# Side-chain replacements in an antibody Fv modelled against a DUF3077 domain-containing protein

The target was a DUF3077 domain-containing protein, possibly a single domain of it.

Target sequence: MIKPTPNPPISLFTVADHLKTEDLLVNLTETLASAEALMSDFAFELDGAKREGALGVTQLIGLAKLLADRVLESSERLTA

Starting Fv: VH: EVQLQQSGTVLARPGASVKMSCEASGYIVILLWMHWVKQRPGQGLEWIGAIQENLGIRSYIQKFKGKAKLTAVTSTTSVYMELSSLTNEDSAVYYCTLLRRASGVDYWGQGTLVTVSA VL: EIVLTQSPVTLSVTPGDSVSLSCRASRDVRSRFHWFQQTSHESPRLLIKYASELMSGIPSRFSGSGSGTDFTLSINSVETEDFGMYFCQQAIGIQLTFGGGTKLEIK

The site was mainly helical, centred on the stretch from Val26 to Phe44, where hydrophobic side chains lay among the acidic Glu30, Glu36 and Asp41. Binder residues are prefixed H: (heavy) or L: (light) and numbered sequentially along each chain; unprefixed residues are the target's. All structures and outcomes were computed, not measured. Each variant was compared with the parent, the best design up to that point.

1. H:Arg101 to Ile was combined with L:Ile94 to Pro. The arginine had grazed Glu30, while the isoleucine had packed on Ala37 and Leu38 and made a backbone hydrogen bond to Asp41. Predicted affinity fell sharply, and no reliable pose emerged. Proline lacks an amide hydrogen and may have disrupted that bond.

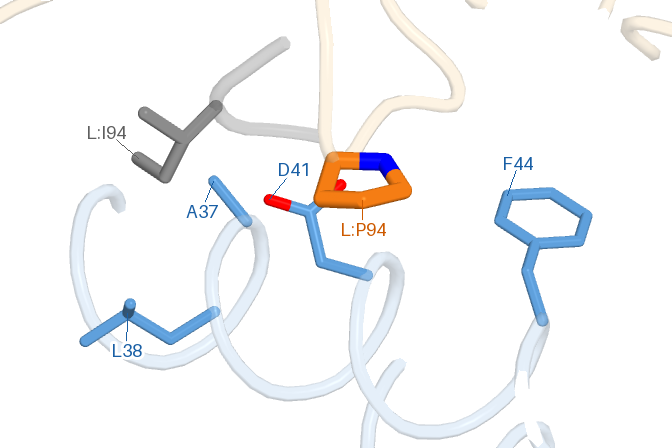
L:Ile94 to Pro, overlaid on the parent's pose near Ala37, Leu38 and Asp41, with old side chain gray, new orange and target blue. In every panel, a dashed line is a polar contact in that particular model; the text follows the consensus of the predictions, so the two can differ.

2. L:Ile92 to Pro and L:Gly93 to His replaced a residue that packed on Phe44 and bonded through its backbone to Ser40, and one that brushed Ala37, Ser40 and Asp41. The variant scored far below the parent and could not be placed confidently. Proline may again have distorted the CDR-L3 backbone.

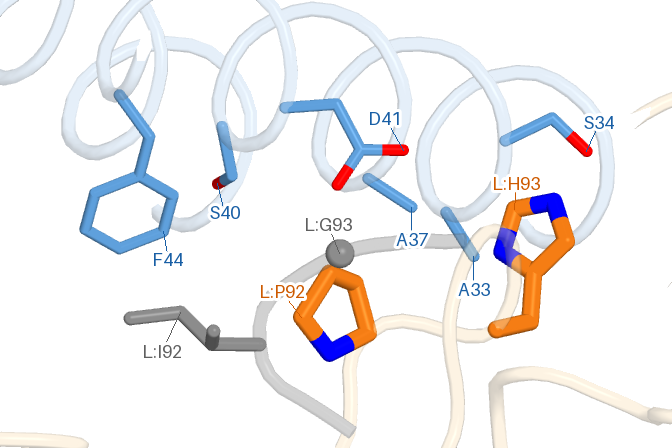
L:Ile92 to Pro and L:Gly93 to His, overlaid on the parent's pose near Ser40, Asp41 and Phe44.

3. H:Ile30 to Val accompanied L:Gly93 to Ala. The isoleucine had packed on Phe13 and Asn27, with a backbone bond to the latter. Predicted binding was weaker. The pose was uncertain, leaving the cost of such modest changes unexplained.

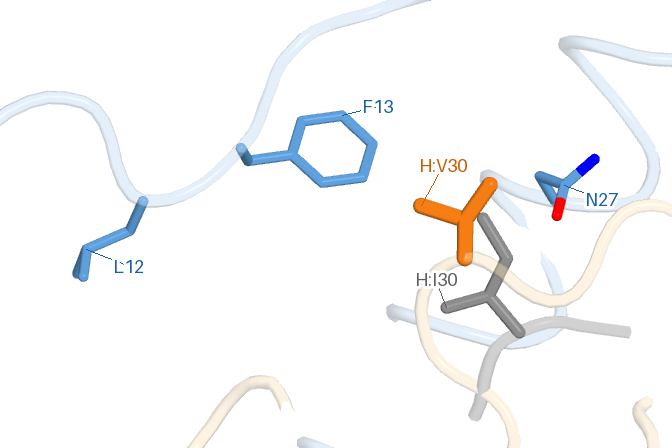
H:Ile30 to Val beside Leu12, Phe13 and Asn27.

4. H:Leu31 to Ala, at a position touching Phe13 and Thr31, was paired with L:Gly93 to Thr. Predicted affinity held level. The alanine kept Thr31 and gained a backbone bond to Ser34, and the threonine packed on Ser40, Asp41 and Phe44. Lost packing on Phe13, and between H:Ile57 and Leu38, may have offset these gains.

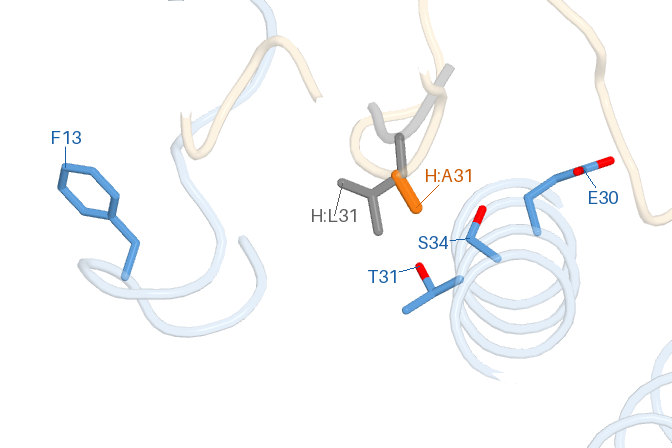
H:Leu31 to Ala near Phe13, Thr31 and Ser34.

5. The same positions were changed by H:Leu31 to Arg and L:Gly93 to Phe. The variant was greatly inferior by the score and had no dependable pose. Either bulky side chain could have crowded the helix.

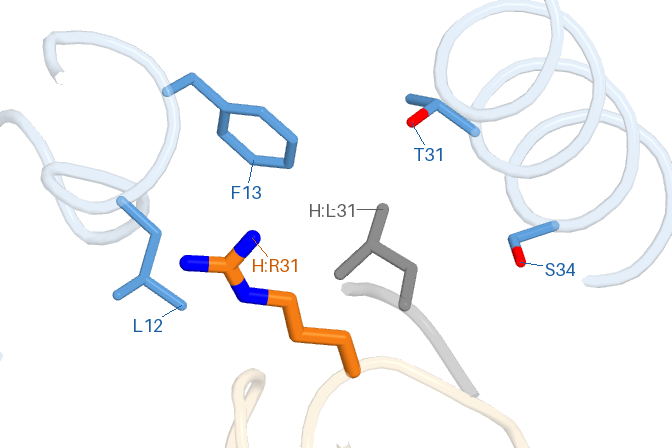
H:Leu31 to Arg, overlaid on the parent's pose near Phe13, Thr31 and Ser34.

6. H:Tyr27 to Trp and L:Arg30 to Ala replaced residues lightly touching Asp23, and Thr58 and Gln59, respectively. The variant scored about even with the parent. Tryptophan packed on Val26 and Asn27, while alanine made no lasting contact. The pose shifted, shedding hydrogen bonds to Ser34 and Ser40 and some Leu38 packing, which perhaps cancelled the gain.

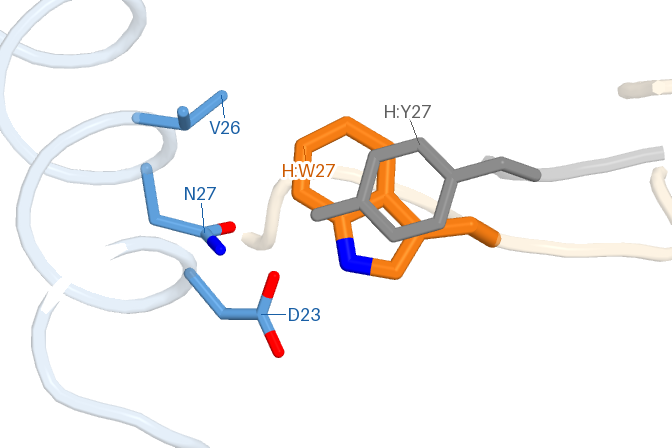
H:Tyr27 to Trp near Asp23, Val26 and Asn27.

7. L:Arg27 to Tyr came with L:Gly93 to Tyr. The arginine had packed on Phe44, close to the like-charged Arg51. Predicted affinity fell, and the pose was unreliable. Any relief of repulsion may have been outweighed by the added bulk.

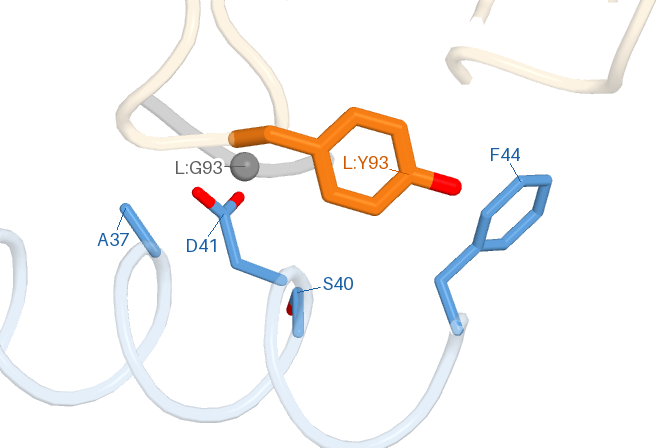
L:Gly93 to Tyr beside Ala37, Ser40, Asp41 and Phe44.

8. H:Val29 to Tyr was combined with H:Ser103 to Arg. The valine had packed on Asn27 and Glu30; the serine had no stable contact. Predicted binding was stronger, and this variant became the parent. In a shifted pose, tyrosine packed on Val26, arginine formed a salt bridge with Glu76, and H:Leu32 reached Glu30. Together these apparently outweighed lost contacts with Phe13 and Leu38.

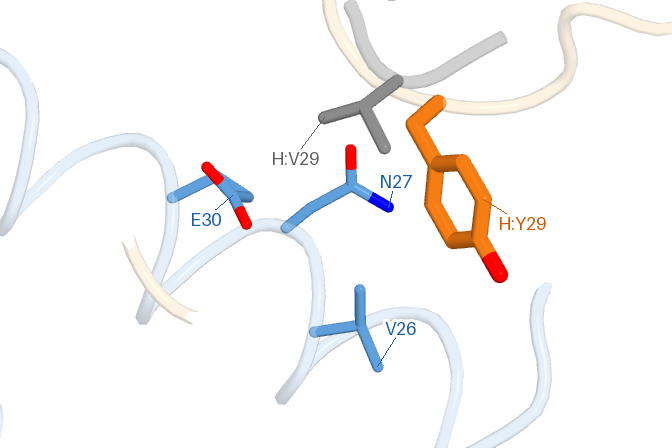
H:Val29 to Tyr near Val26, Asn27 and Glu30.

9. L:Arg30 to Leu and L:Arg32 to Asp replaced arginines that both now formed salt bridges with Glu36. Predicted affinity was essentially unchanged. The pose moved, and neither new residue held a contact, suggesting that these bridges contributed little net binding.

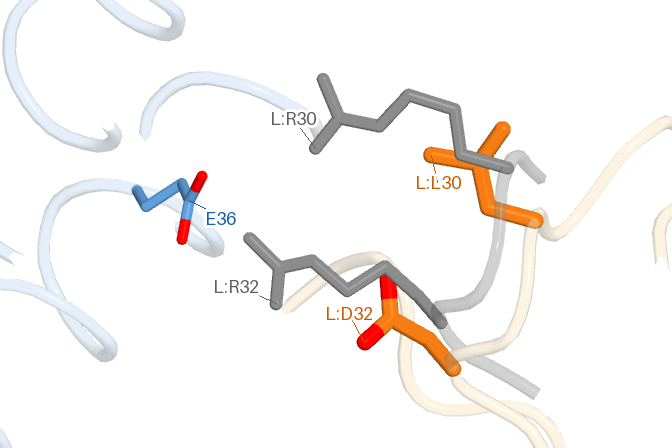
L:Arg30 to Leu and L:Arg32 to Asp near Glu36.

10. L:Arg27 to Trp, beside Phe44 and Arg51, was paired with L:Gln95 to Ala, where the backbone had bonded to Asp41. The variant was comparable by the score. In an altered pose, tryptophan packed on Phe44 and Arg51, while alanine only skimmed Asp41. New packing may have balanced the lost bond.

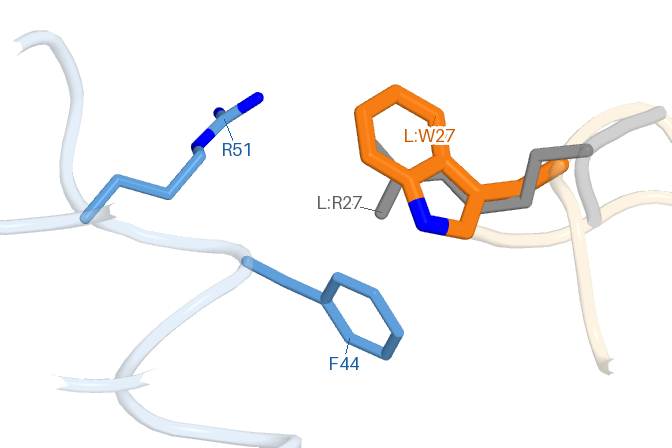
L:Arg27 to Trp beside Phe44 and Arg51.

11. H:Arg103 to Met, at the residue bridging to Glu76, accompanied L:Gly93 to Asn. Predicted binding was much weaker, with no trustworthy pose. Losing the charge was a plausible cause, but so was placing asparagine against the helix.

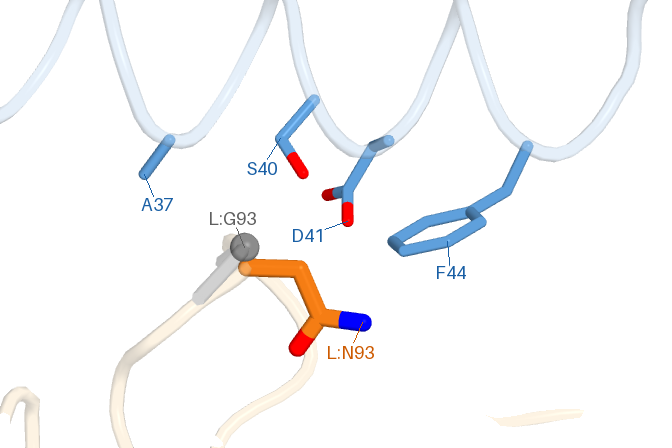
L:Gly93 to Asn near Ala37, Ser40, Asp41 and Phe44.

12. H:Arg100 to Asp, at a residue salt-bridged to Glu30, was combined with L:Gly93 to Thr. The variant scored below the parent. Threonine packed as before, but aspartate brought negative charge next to Glu30. Repulsion probably contributed to a shift that cost the Glu76 bridge and the packing of L:Ile92 on Phe44.

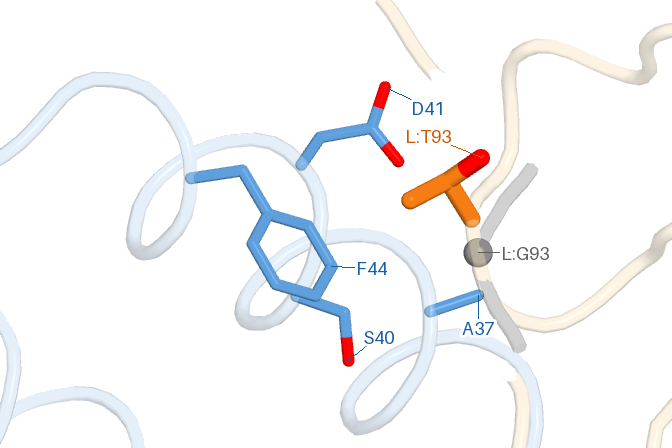
L:Gly93 to Thr beside Ser40, Asp41 and Phe44.

13. H:Arg100 to Tyr and L:Ile94 to Leu altered the partner of Glu30 and the residue lying on Ala37 and Leu38. Predicted affinity fell. Tyrosine merely packed on Glu30, and leucine lost Ala37 while keeping Leu38 and the Asp41 bond. H:Arg103 gained contacts with Val26 and Glu30, but an Asn27 hydrogen bond and an Glu36 bridge disappeared. Both replacements of H:Arg100 were thus consistent with a preference for positive charge there.

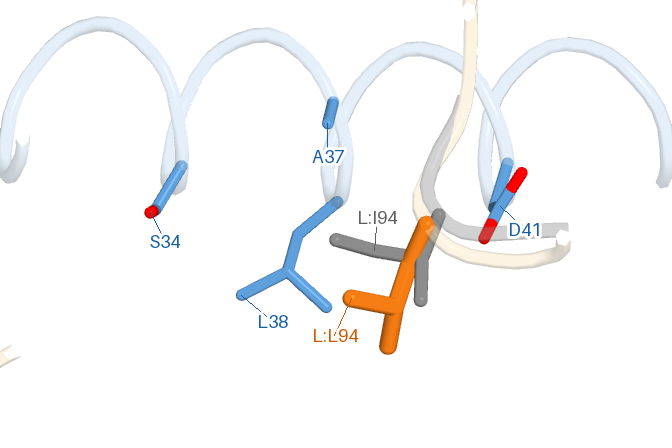
L:Ile94 to Leu near Ala37, Leu38 and Asp41.

14. H:Leu31 to Ala was paired with L:Arg32 to Tyr. The leucine no longer had a persistent contact, and the arginine bridged to Glu36. The variant was superior by the score and was carried forward. The pose shifted, with alanine packing on Thr31 and bonding through its backbone to Ser34, and tyrosine hydrogen-bonding to Glu36. The smaller residue may have let CDR-H1 approach the helix, although neither replacement was tested alone.

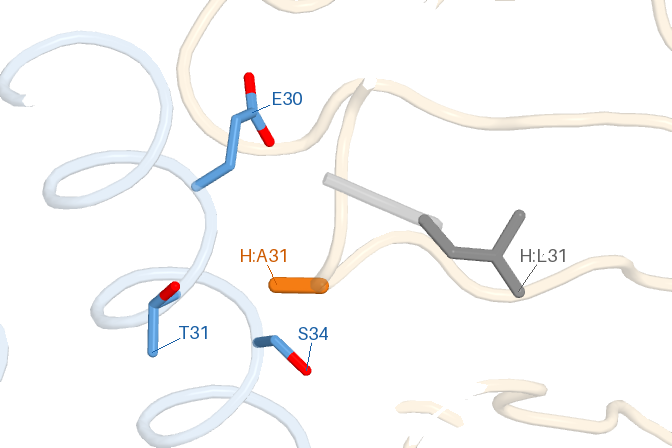
H:Leu31 to Ala near Glu30, Thr31 and Ser34, with the old binder overlaid on the new pose.

15. L:Gly93 to Tyr and L:Ile94 to Tyr changed the neighbours facing Ala37, Leu38, Ser40 and Asp41. Predicted binding was weaker. The first tyrosine packed on Ser40 and Asp41, and the second kept the isoleucine's contacts. Their bulk probably displaced the Fv, which gained packing on Asn27 and Ser34 but lost the H:Ala31 bond to Ser34 and the L:Ile2 contact with Phe44.

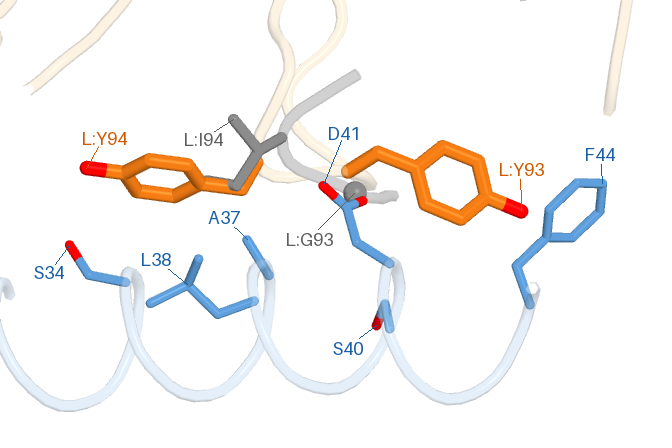
L:Gly93 to Tyr and L:Ile94 to Tyr along Ala37, Leu38, Ser40 and Asp41.

16. L:Tyr32 to Phe, at the residue hydrogen-bonded to Glu36, came with L:Gly93 to Asn. Predicted affinity dropped steeply. Lacking a hydroxyl, phenylalanine only brushed Glu36 and Lys65. Asparagine packed on Asp41 and Phe44, but the pose moved and L:Gln95 lost its backbone bond to Asp41. Either lost bond could have contributed.

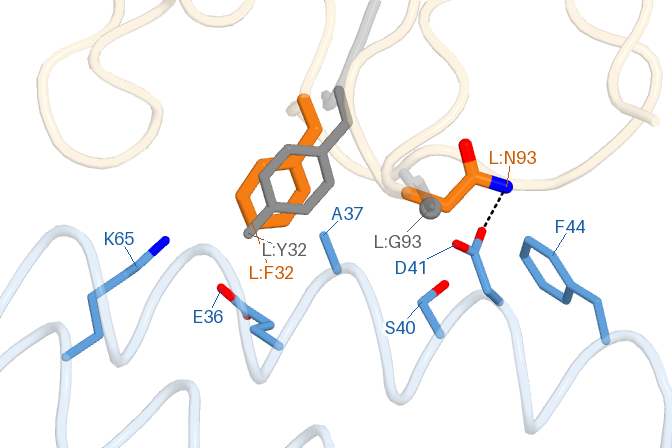
L:Gly93 to Asn and L:Tyr32 to Phe near Glu36, Asp41, Phe44 and Lys65.

17. L:Tyr32 to Phe was repeated with H:Ile30 to Leu, where the backbone had bonded to Asn27. The variant scored on a par with the parent. Leucine kept that bond, and phenylalanine again made little contact with Glu36. The hydroxyl therefore seemed dispensable, pointing to asparagine as the likelier liability in variant 16.

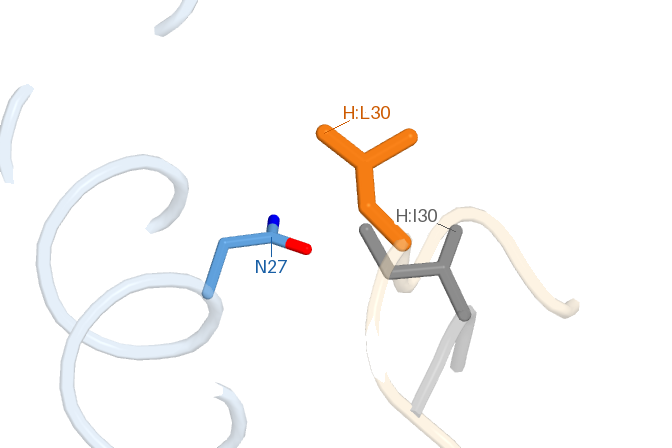
H:Ile30 to Leu beside Asn27.

18. L:Arg27 to Glu was combined with L:Gly93 to Thr. The arginine had still lain on Phe44 near Arg51, and the glycine had only grazed the helix. Predicted affinity rose, and both replacements were kept. Glutamate retained Phe44 and formed a salt bridge with Arg51; threonine packed on Ser40, Asp41 and Phe44, and L:Ile94 added packing on Asp41. Turning repulsion into attraction probably helped, but its share could not be separated from the threonine's.

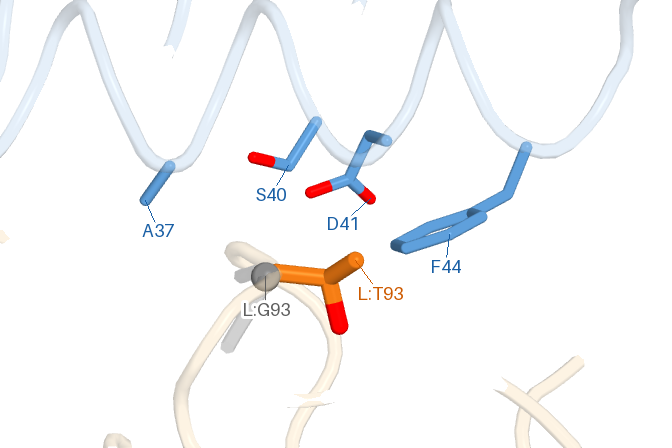
L:Gly93 to Thr beside Ala37, Ser40, Asp41 and Phe44.

Variant 18 was the best overall. It scored far above the starting Fv, with a moderately confident predicted interface, and carried H:Tyr29, H:Ala31, H:Arg103, L:Glu27, L:Tyr32 and L:Thr93.

Final Fv: VH: EVQLQQSGTVLARPGASVKMSCEASGYIYIALWMHWVKQRPGQGLEWIGAIQENLGIRSYIQKFKGKAKLTAVTSTTSVYMELSSLTNEDSAVYYCTLLRRARGVDYWGQGTLVTVSA VL: EIVLTQSPVTLSVTPGDSVSLSCRASEDVRSYFHWFQQTSHESPRLLIKYASELMSGIPSRFSGSGSGTDFTLSINSVETEDFGMYFCQQAITIQLTFGGGTKLEIK

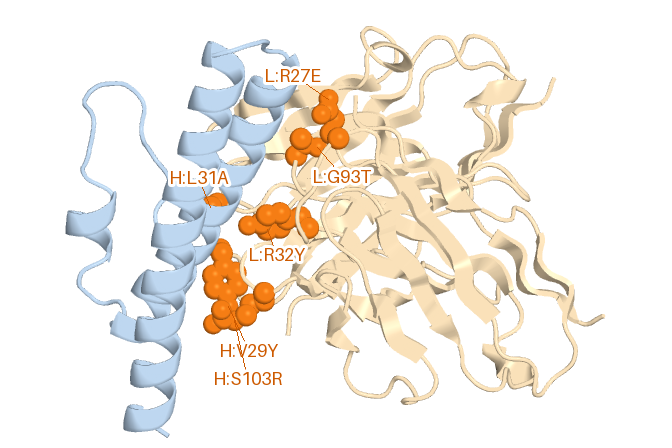
The final complex, target pale blue and binder pale orange, with side chains differing from the start as orange spheres.

The predictions favored a binder that followed the helix closely and complemented its charges, though paired replacements left individual contributions uncertain. On the heavy chain, this meant an aromatic H:Tyr29 over Val26, a small H:Ala31 at Thr31 and Ser34, and backbone bonding from H:Ile30 to Asn27. Positive charge suited H:Arg100, facing Glu30, and H:Arg103, whose acidic partner was Asp69 rather than Glu76 in the final model.

On the light chain, the models favored an acidic L:Glu27 opposite Arg51, an aromatic ring at L:32 near Glu36, and a compact L:Thr93. Flanking it, the hydrophobic L:Ile92 and L:Ile94 covered Phe44, Ala37 and Leu38 while their backbones bonded to Ser40 and Asp41. The predictions argued against proline at L:92 or L:94, aromatic residues or asparagine at L:93, and removal of the positive charge facing Glu30.